A nanobody against thioredoxin TrxC

The target is thioredoxin TrxC from Hyphomicrobiales, a member of a family of small proteins that carry out thiol-disulfide exchange.

Target sequence: MSGPTLFTCASCGRKNRAPEGKPLEAARCGVCKTPLFADHPADVDEATFKRIAGGDDLPVVVDVWAPWCGPCRTMAPAFAQAAETMKGRMRFIKVNADTAPGLMQAYGIQGIPTMLMFKGGTLVNRVSGALPAGQIVSWASQGA

The starting binder is a nanobody of 112 residues: EVQLVESGGGLVQAGGSLRLSCVASGITLSDDVNAWYRQPPGNERDWVATIVRGVLFYADSVKGRFTVSRDNAKNTLYLQMNSLEPEDTATYYCWDFEAKIWGQGTLVTVSS

Predicted structure:
């Protein structure tokens, strides 16, 4: 039925398999040794976003943000806290809208912050606007 | 049959307290994510609180007044509501991540 659980390293782009007998939250990339589930969400470029959102077996939550966006900066700690709380169950990544025009166009994003949620390569949930950590966790759980 | 049933709502004077219960049947409540939401009359459903394996989160509007807890032995999620205000008037719903279901809701009316 199922193959091994796959994760894309946010640092080097290499696909990794879940380690047998170890918690997923402790997993490291087999090539570059970077933790696959860091304490802080990884900032990734558009190419890496596509690999993770399209290829990972766990649900992926994406914060689409920009440095000039005040509400994005306000949400950043809450997004990090949600990522830590859900470590090992979901992946949390950030994509800078300024360097991801394809993402903005593909999903019709007109305002930021916008969170997108992917499961099995498919967009399953989205929400615009800054949310507190507990609401991010609850929202993400409803999409999974 | 799998369901969540909220209870404990009712009419209460401002400043009063209520304790809501959400009892799961047909499943065991997960140790994962549970949440309370509320829907004020004529408005959208608003987030109230989340519990994830003992980590508690509250909306700013209820922080310090509401407490979420989970009693796995009784298969029940609780919401203790203190210092109630008319703005807390809503139908309150519980959510369970494992079963991916909502309860049917319990109405809380806070009179001034």
């Amino acid at each position: 039925m199922s193959g091994p659980t796959l994760f894309t390293c946010a640092s080097c782009g290499r696909k990794n398999r879940a380690p047998e007998g170890k918690p997923l939250e402790a997993a490291r990339c087999g090539v570059c040794k970077t933790p696959l589930f860091a304490d802080h969400p990884a900032d990734v470029d558009e190419a890496t976003f596509k690999r993770i959102a399209g290829g990972d077996d766990l649900p992926v939550v994406v914060d689409v943000w920009a440095p000039w966006c005040g509400p994005c900066r306000t949400m950043a700690p809450a997004f990090a806290q949600a990522a830590e709380t859900m470590k090992g169950r979901m992946r949390f990544i950030k994509v800078n809208a300024d360097t991801a025009p394809g993402l903005m166009q593909a999903y019709g994003i007109q305002g930021i912050p916008t969170m997108l949620m992917f499961k099995g390569g498919t967009l399953v949930n989205r929400v615009s606007g800054a949310l507190p950590a507990g609401q991010i966790v609850s929202w993400a759980s409803q999409g999974a | 049959e799998v369901q969540l049933v909220e209870s404990g709502g009712g009419l209460v004077q401002a400043g009063g307290s209520l304790r809501l219960s959400c009892v799961a049947s047909g499943i065991t409540l997960s140790d994962d994510v549970n949440a309370w939401y509320r829907q004020p009359p004529g408005n959208e459903r608003d987030w109230v609180a989340t519990i994830v394996r003992g980590v508690l989160f509250y909306a700013d509007s209820v922080k310090g007044r509401f407490t979420v807890s989970r009693d796995n032995a009784k298969n029940t999620l609780y919401l203790q509501m203190n210092s109630l205000e008319p703005e807390d008037t809503a139908t309150y719903y519980c959510w369970d991540f494992e079963a991916k279901i909502w309860g049917q809701g319990t109405l809380v009316t806070v009179s001034s």

Numbering runs sequentially along each chain and follows no antibody scheme. The site on the target comprises a helix bearing Q81, T85 and M86, the following loop with K87 and R89, and the C-terminal helix from A133 to Q142, flanked by P132 and A144. All structures here, and all judgments of whether a substitution helps binding, are computed rather than measured. The starting design is the first lead, and each round alters the current lead.

The first round changes F to V at position 97, in the binder's CDR3, and predicted binding is stronger. The phenylalanine lies against target S141 and A144, while valine keeps only S141. Losing a contact does not explain a gain, though a bulky ring may fit poorly at the helix end. V97 is carried forward.

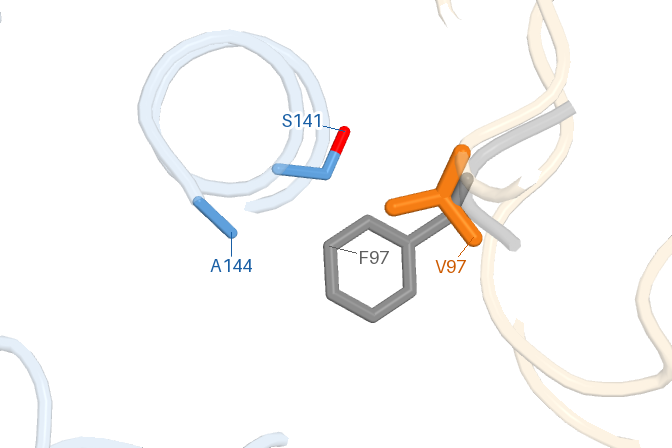
F to V at binder position 97 beside target S141 and A144, with the old side chain gray, the new one orange and target residues blue. Here and below, any dashes link polar atoms that lie close in one sampled model; a bond that most other predictions lack is treated as absent in the text.

Round two combines V to S at position 33 in CDR1 with F to Y at position 57 in CDR2. The pair ranks far lower and is dropped. V33 nestles among target M86, V137 and S141, whereas serine offers only a hydrogen bond to S141. Tyrosine retains the ring's contacts with target Q81, T85, A133 and G134 and adds a hydrogen bond to T85. The lost nonpolar contact at 33 is the likelier cause.

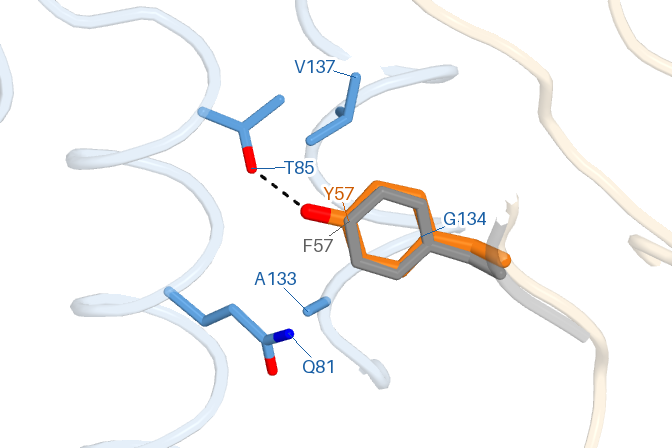
F to Y at binder position 57, with target Q81, T85, A133, G134 and V137.

Round three makes two CDR2 substitutions, R to Y at position 53 and F to S at position 57, and is predicted to be very harmful. In the current lead, R53 hydrogen-bonds to the backbone of target T85, and F57 spans both helices. The variant cannot be placed reliably, so its contacts are unknown, although serine is too small to cover the same surface.

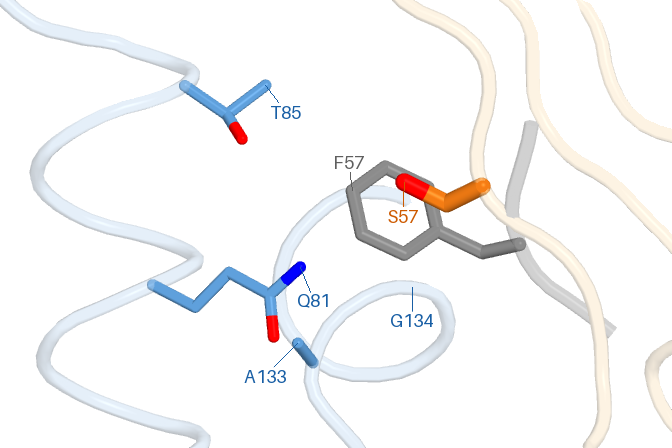
F to S at binder position 57, with target Q81, T85, A133 and G134.

In round four, V to S at position 33 comes with K to E at position 100 in CDR3. This variant underperforms badly in silico, and its position on the target is uncertain. It reverses the charge of a lysine that only grazes target A144, and again removes the valine beside M86 and V137. Suspicion of S33 grows, but the current lead is unchanged.

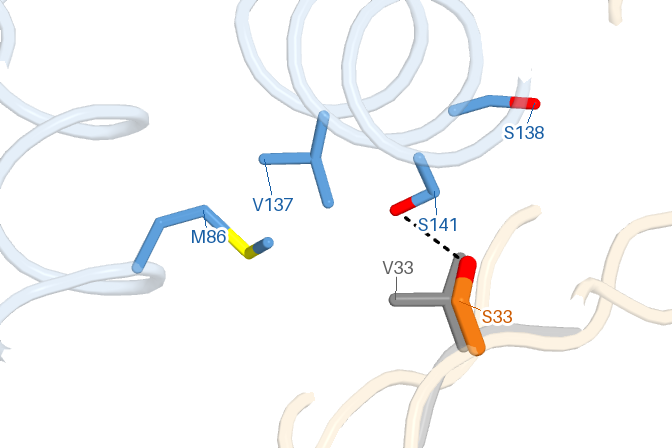
V to S at binder position 33, with target M86, V137, S138 and S141.

Round five changes D to W at position 32 in CDR1 and K to Q at position 100. The design is predicted to bind more tightly. The aspartate's salt bridge to target R89 gives way to an indole resting against M86 and R89, a plausible fit because aromatic rings associate well with both methionine and arginine. Glutamine gains a hydrogen bond to the backbone of target S141. Either could account for the gain, and both join the lead.

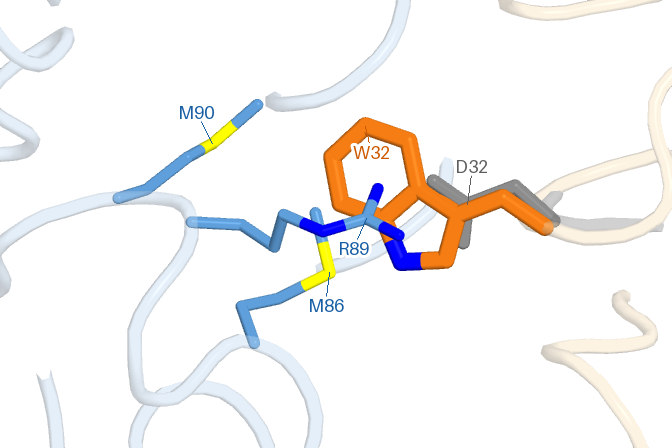
D to W at binder position 32, with target M86, R89 and M90.

Round six tries F to V at position 57 and Q to N at position 100. Predicted binding is much weaker, and no dependable arrangement of the complex emerges. Valine has less surface to lay across the target's helices, and the shorter asparagine may not reach the S141 backbone. The two effects cannot be separated, and neither substitution is kept.

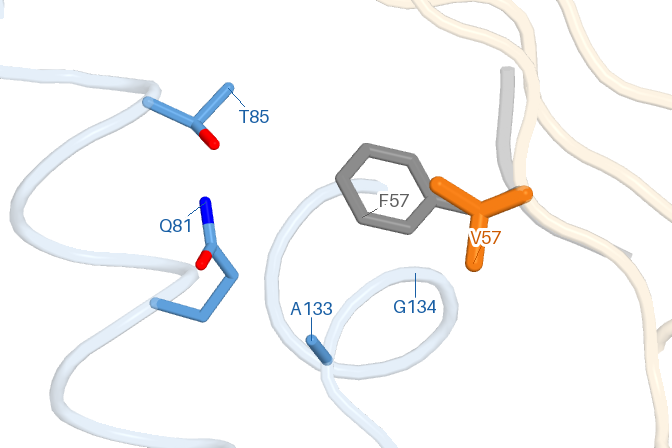
F to V at binder position 57, with target Q81, T85, A133 and G134.

Round seven changes only W to N at position 95 in CDR3, and it ranks far below the current lead. Tryptophan lies against target Q142, which asparagine scarcely reaches. Binder Q100 also loses its bond to the S141 backbone, and a new salt bridge from binder E98 to target R89 does not compensate. The large ring probably both covers the helix end and supports the CDR3 loop.

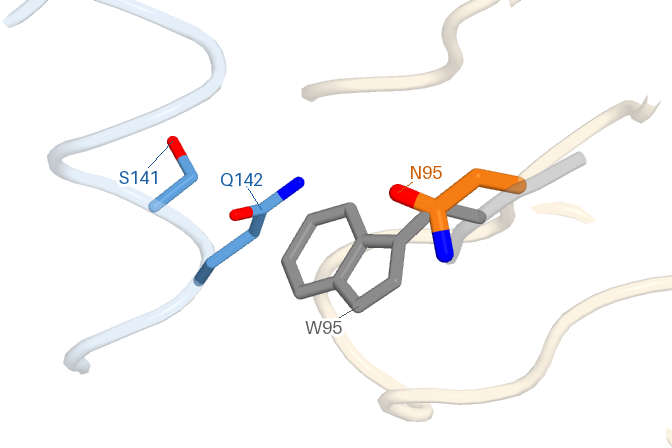
W to N at binder position 95, with target S141 and Q142.

Round eight pairs V to Y at position 33 with T to H at position 50 in CDR2, a combination predicted to be strongly harmful. Tyrosine meets target V137, S138 and S141 but leaves M86. Histidine stays against G134 and V137 without threonine's hydrogen bond to the G134 backbone. Framework W47 loses target P132 and G134, suggesting that the larger side chains shift the nanobody along the helix. Both are discarded.

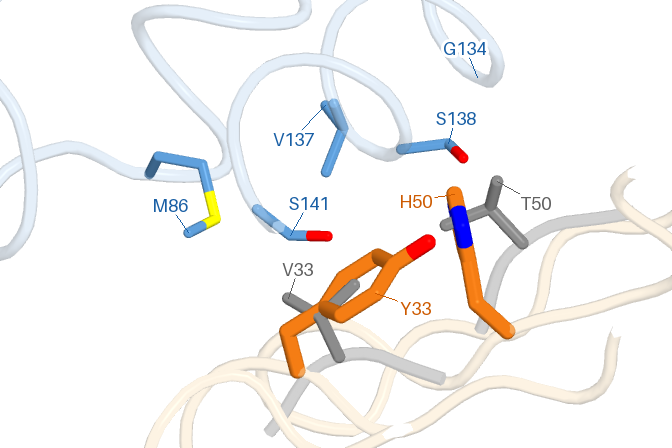
V to Y at binder position 33 and T to H at position 50, with target M86, G134, V137, S138 and S141.

Round nine brings R to K at position 53 and V to A at position 97, and outperforms the current lead in silico. Arginine by now sits near the like-charged target R89 without its earlier bond to the T85 backbone. Lysine restores that bond and appears to avoid the repulsion. Alanine largely withdraws from target S141. Elsewhere, binder E98 forms a salt bridge with R89 and V33 loses M86. Credit cannot be divided, and both substitutions are retained.

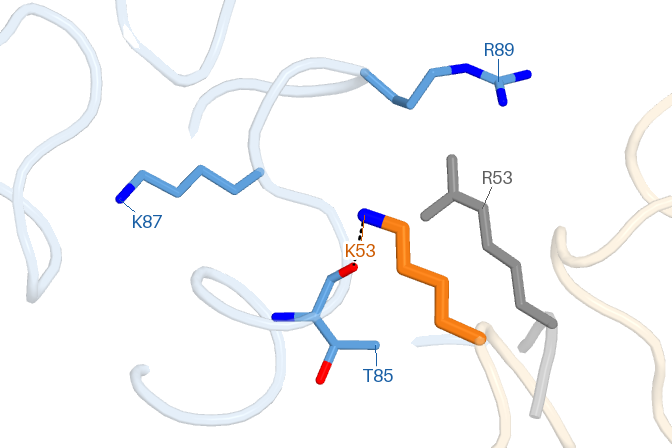
R to K at binder position 53, with target T85, K87 and R89.

In round ten, E to N at position 98 in CDR3 is predicted to be harmless. The salt bridge to target R89 dwindles to a faint contact, so it seems to contribute little, as is common for ion pairs exposed to water. With nothing gained, E98 stays.

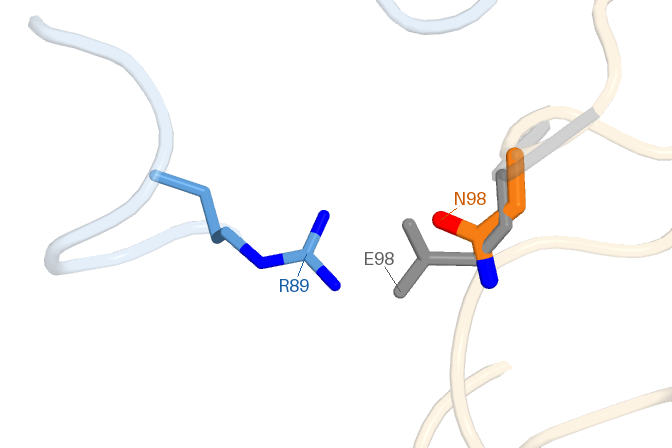
E to N at binder position 98, with target R89.

Round eleven changes V to E at position 33 and W to T at position 95. The variant is predicted to bind far more weakly and has no trustworthy binding geometry. A carboxylate replaces the valine beside target V137, where shedding water would probably be costly. Threonine removes the indole that, in the current lead, hydrogen-bonds to target S141 and covers Q142. Either might suffice to explain the loss.

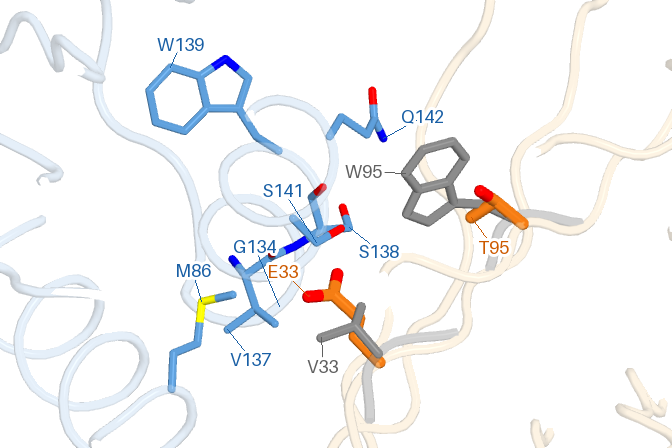
V to E at binder position 33 and W to T at position 95, laid onto the earlier design's pose, with target V137, S138, S141 and Q142.

Round twelve, Q to F at position 100, leaves predicted binding about the same. The hydrogen bond to the target's S141 backbone is exchanged for ring contacts with Q142 and A144. The helix end apparently accepts either kind of partner, and the current lead keeps glutamine.

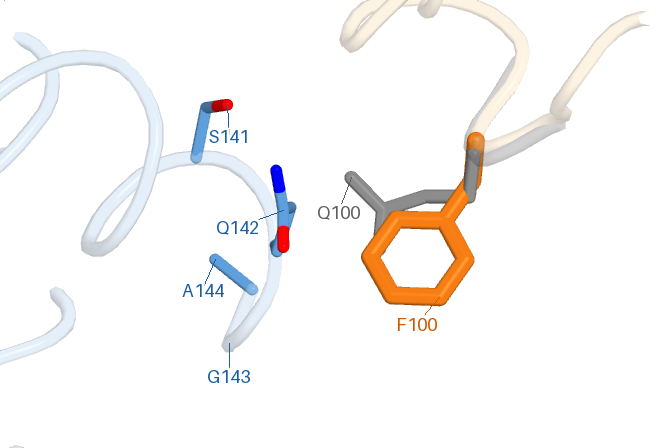
Q to F at binder position 100, with target S141, Q142, G143 and A144.

Round thirteen changes A to S at position 97 and ranks level with the current lead. Both small residues merely brush target S141, and the hydroxyl finds no partner on the target. Binder K53 loses its bond to the T85 backbone without evident cost. A97 remains.

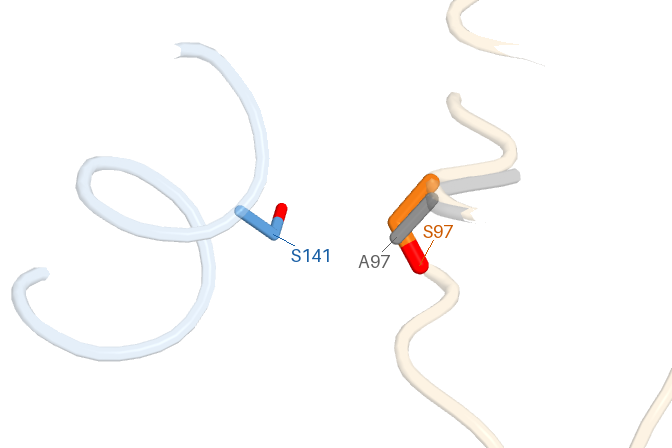
A to S at binder position 97, with target S141.

Round fourteen combines W to F at position 32 with F to R at position 57, and predicted binding is far weaker. Phenylalanine at 32 preserves the contacts with target M86 and R89. Arginine keeps G134 but loses Q81 and A133, and K53 again lets go of T85. A flexible, charged chain seems the likelier problem on this uncharged patch. Neither is adopted.

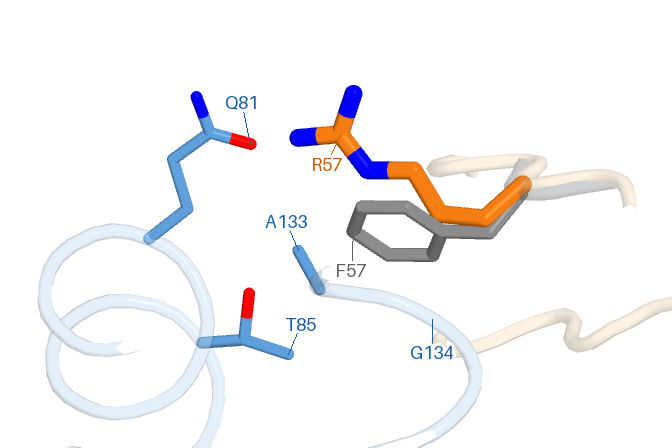
F to R at binder position 57, with target Q81, T85, A133 and G134.

Round fifteen tests F to L at position 57 and E to D at position 98, which together are predicted to be harmless. Leucine gives up target Q81 but still covers A133 and G134, and aspartate maintains the salt bridge to R89. Binder V52 and V55 pick up target V137 and T85, while K53 moves its backbone bond from T85 to K87. An aromatic ring thus appears optional at 57, though the current lead stands.

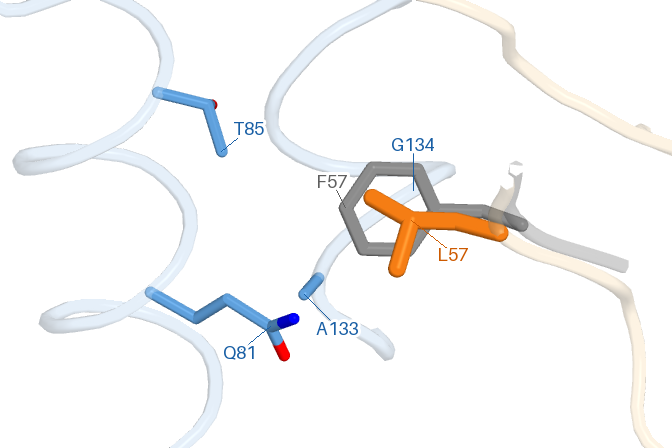
F to L at binder position 57, with target Q81, T85, A133 and G134.

Round sixteen introduces F to P at position 57 and Q to V at position 100. It underperforms by a wide margin in silico, with no convincing placement on the target. Valine cannot make glutamine's hydrogen bond, but phenylalanine does well enough without it. Proline is therefore more suspect, since it removes the ring and may distort the binder's backbone.

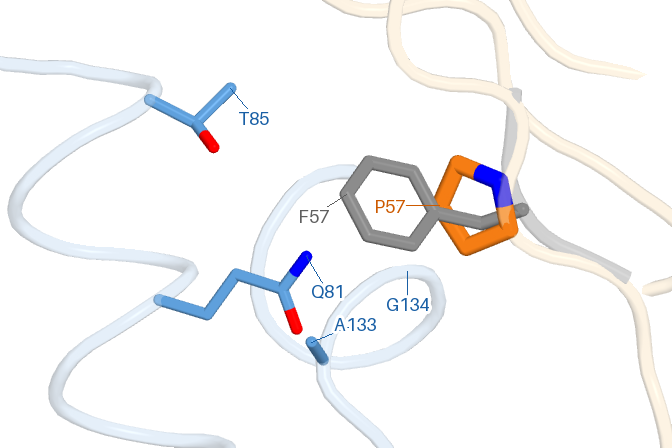
F to P at binder position 57, laid onto the earlier design's pose, with target Q81, T85, A133 and G134.

Round seventeen makes F to Y at position 57 alone, and predicted binding is essentially unchanged. The ring holds target Q81, A133 and G134, and new hydrogen bonds to Q81 and T85 bring no net benefit, perhaps because they replace bonds to water. F57 stays. Although the lead has changed since round two, this points to S33 as the cause of that loss.

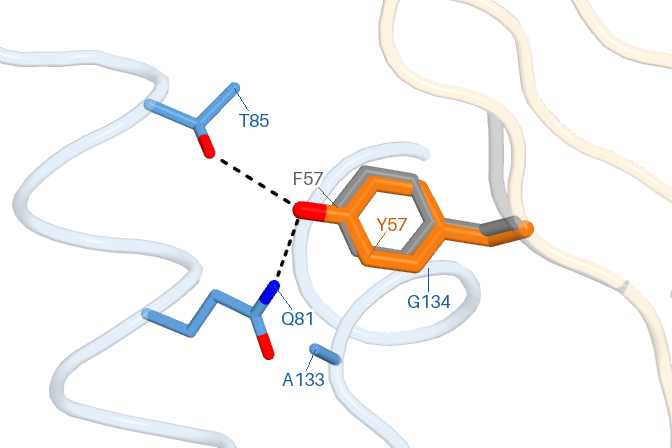
F to Y at binder position 57, with target Q81, T85, A133 and G134.

The best design is that of round nine, with W32, K53, A97 and Q100. It ranks far above the start, and its interface is predicted with confidence.

Final sequence: EVQLVESGGGLVQAGGSLRLSCVASGITLSDWVNAWYRQPPGNERDWVATIVKGVLFYADSVKGRFTVSRDNAKNTLYLQMNSLEPEDTATYYCWDAEAQIWGQGTLVTVSS

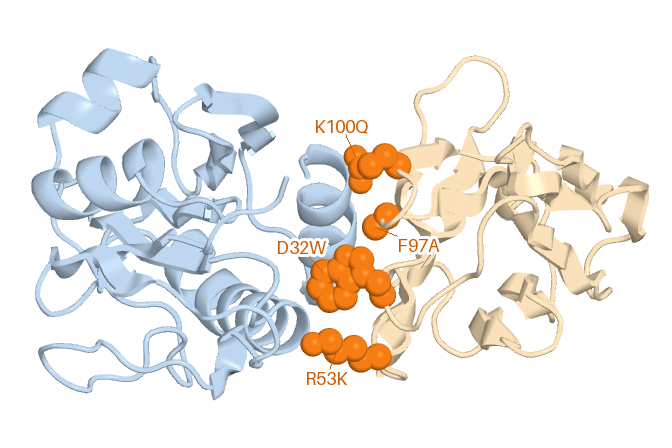
The final complex, with the target pale blue, the binder pale orange and side chains that differ from the start as orange spheres.

The predictions favor a binder that fits closely along the target's C-terminal helix. Binder W95 against S141 and Q142 has the most direct support, since asparagine alone there is very harmful in silico. Position 33 appears to need a compact nonpolar residue beside V137, as every variant with serine, tyrosine or glutamate ranks far lower, though always with a second substitution. Position 57 favors a sizable hydrophobic side chain over A133 and G134: phenylalanine, tyrosine or leucine. Serine, valine, proline and arginine there occur only in pairs that rank far lower and are best avoided.

Binder T50 bonds to the G134 backbone, and framework Y37, W47 and W102 line the same helix, though none is tested alone. Toward target M86, R89 and T85, the favored design offers tryptophan at 32 and lysine at 53. Position 97 does best with a residue smaller than phenylalanine, while 98 and 100 allow some variety. Added hydrogen bonds and salt bridges are not predicted to make up for lost fit against the helix.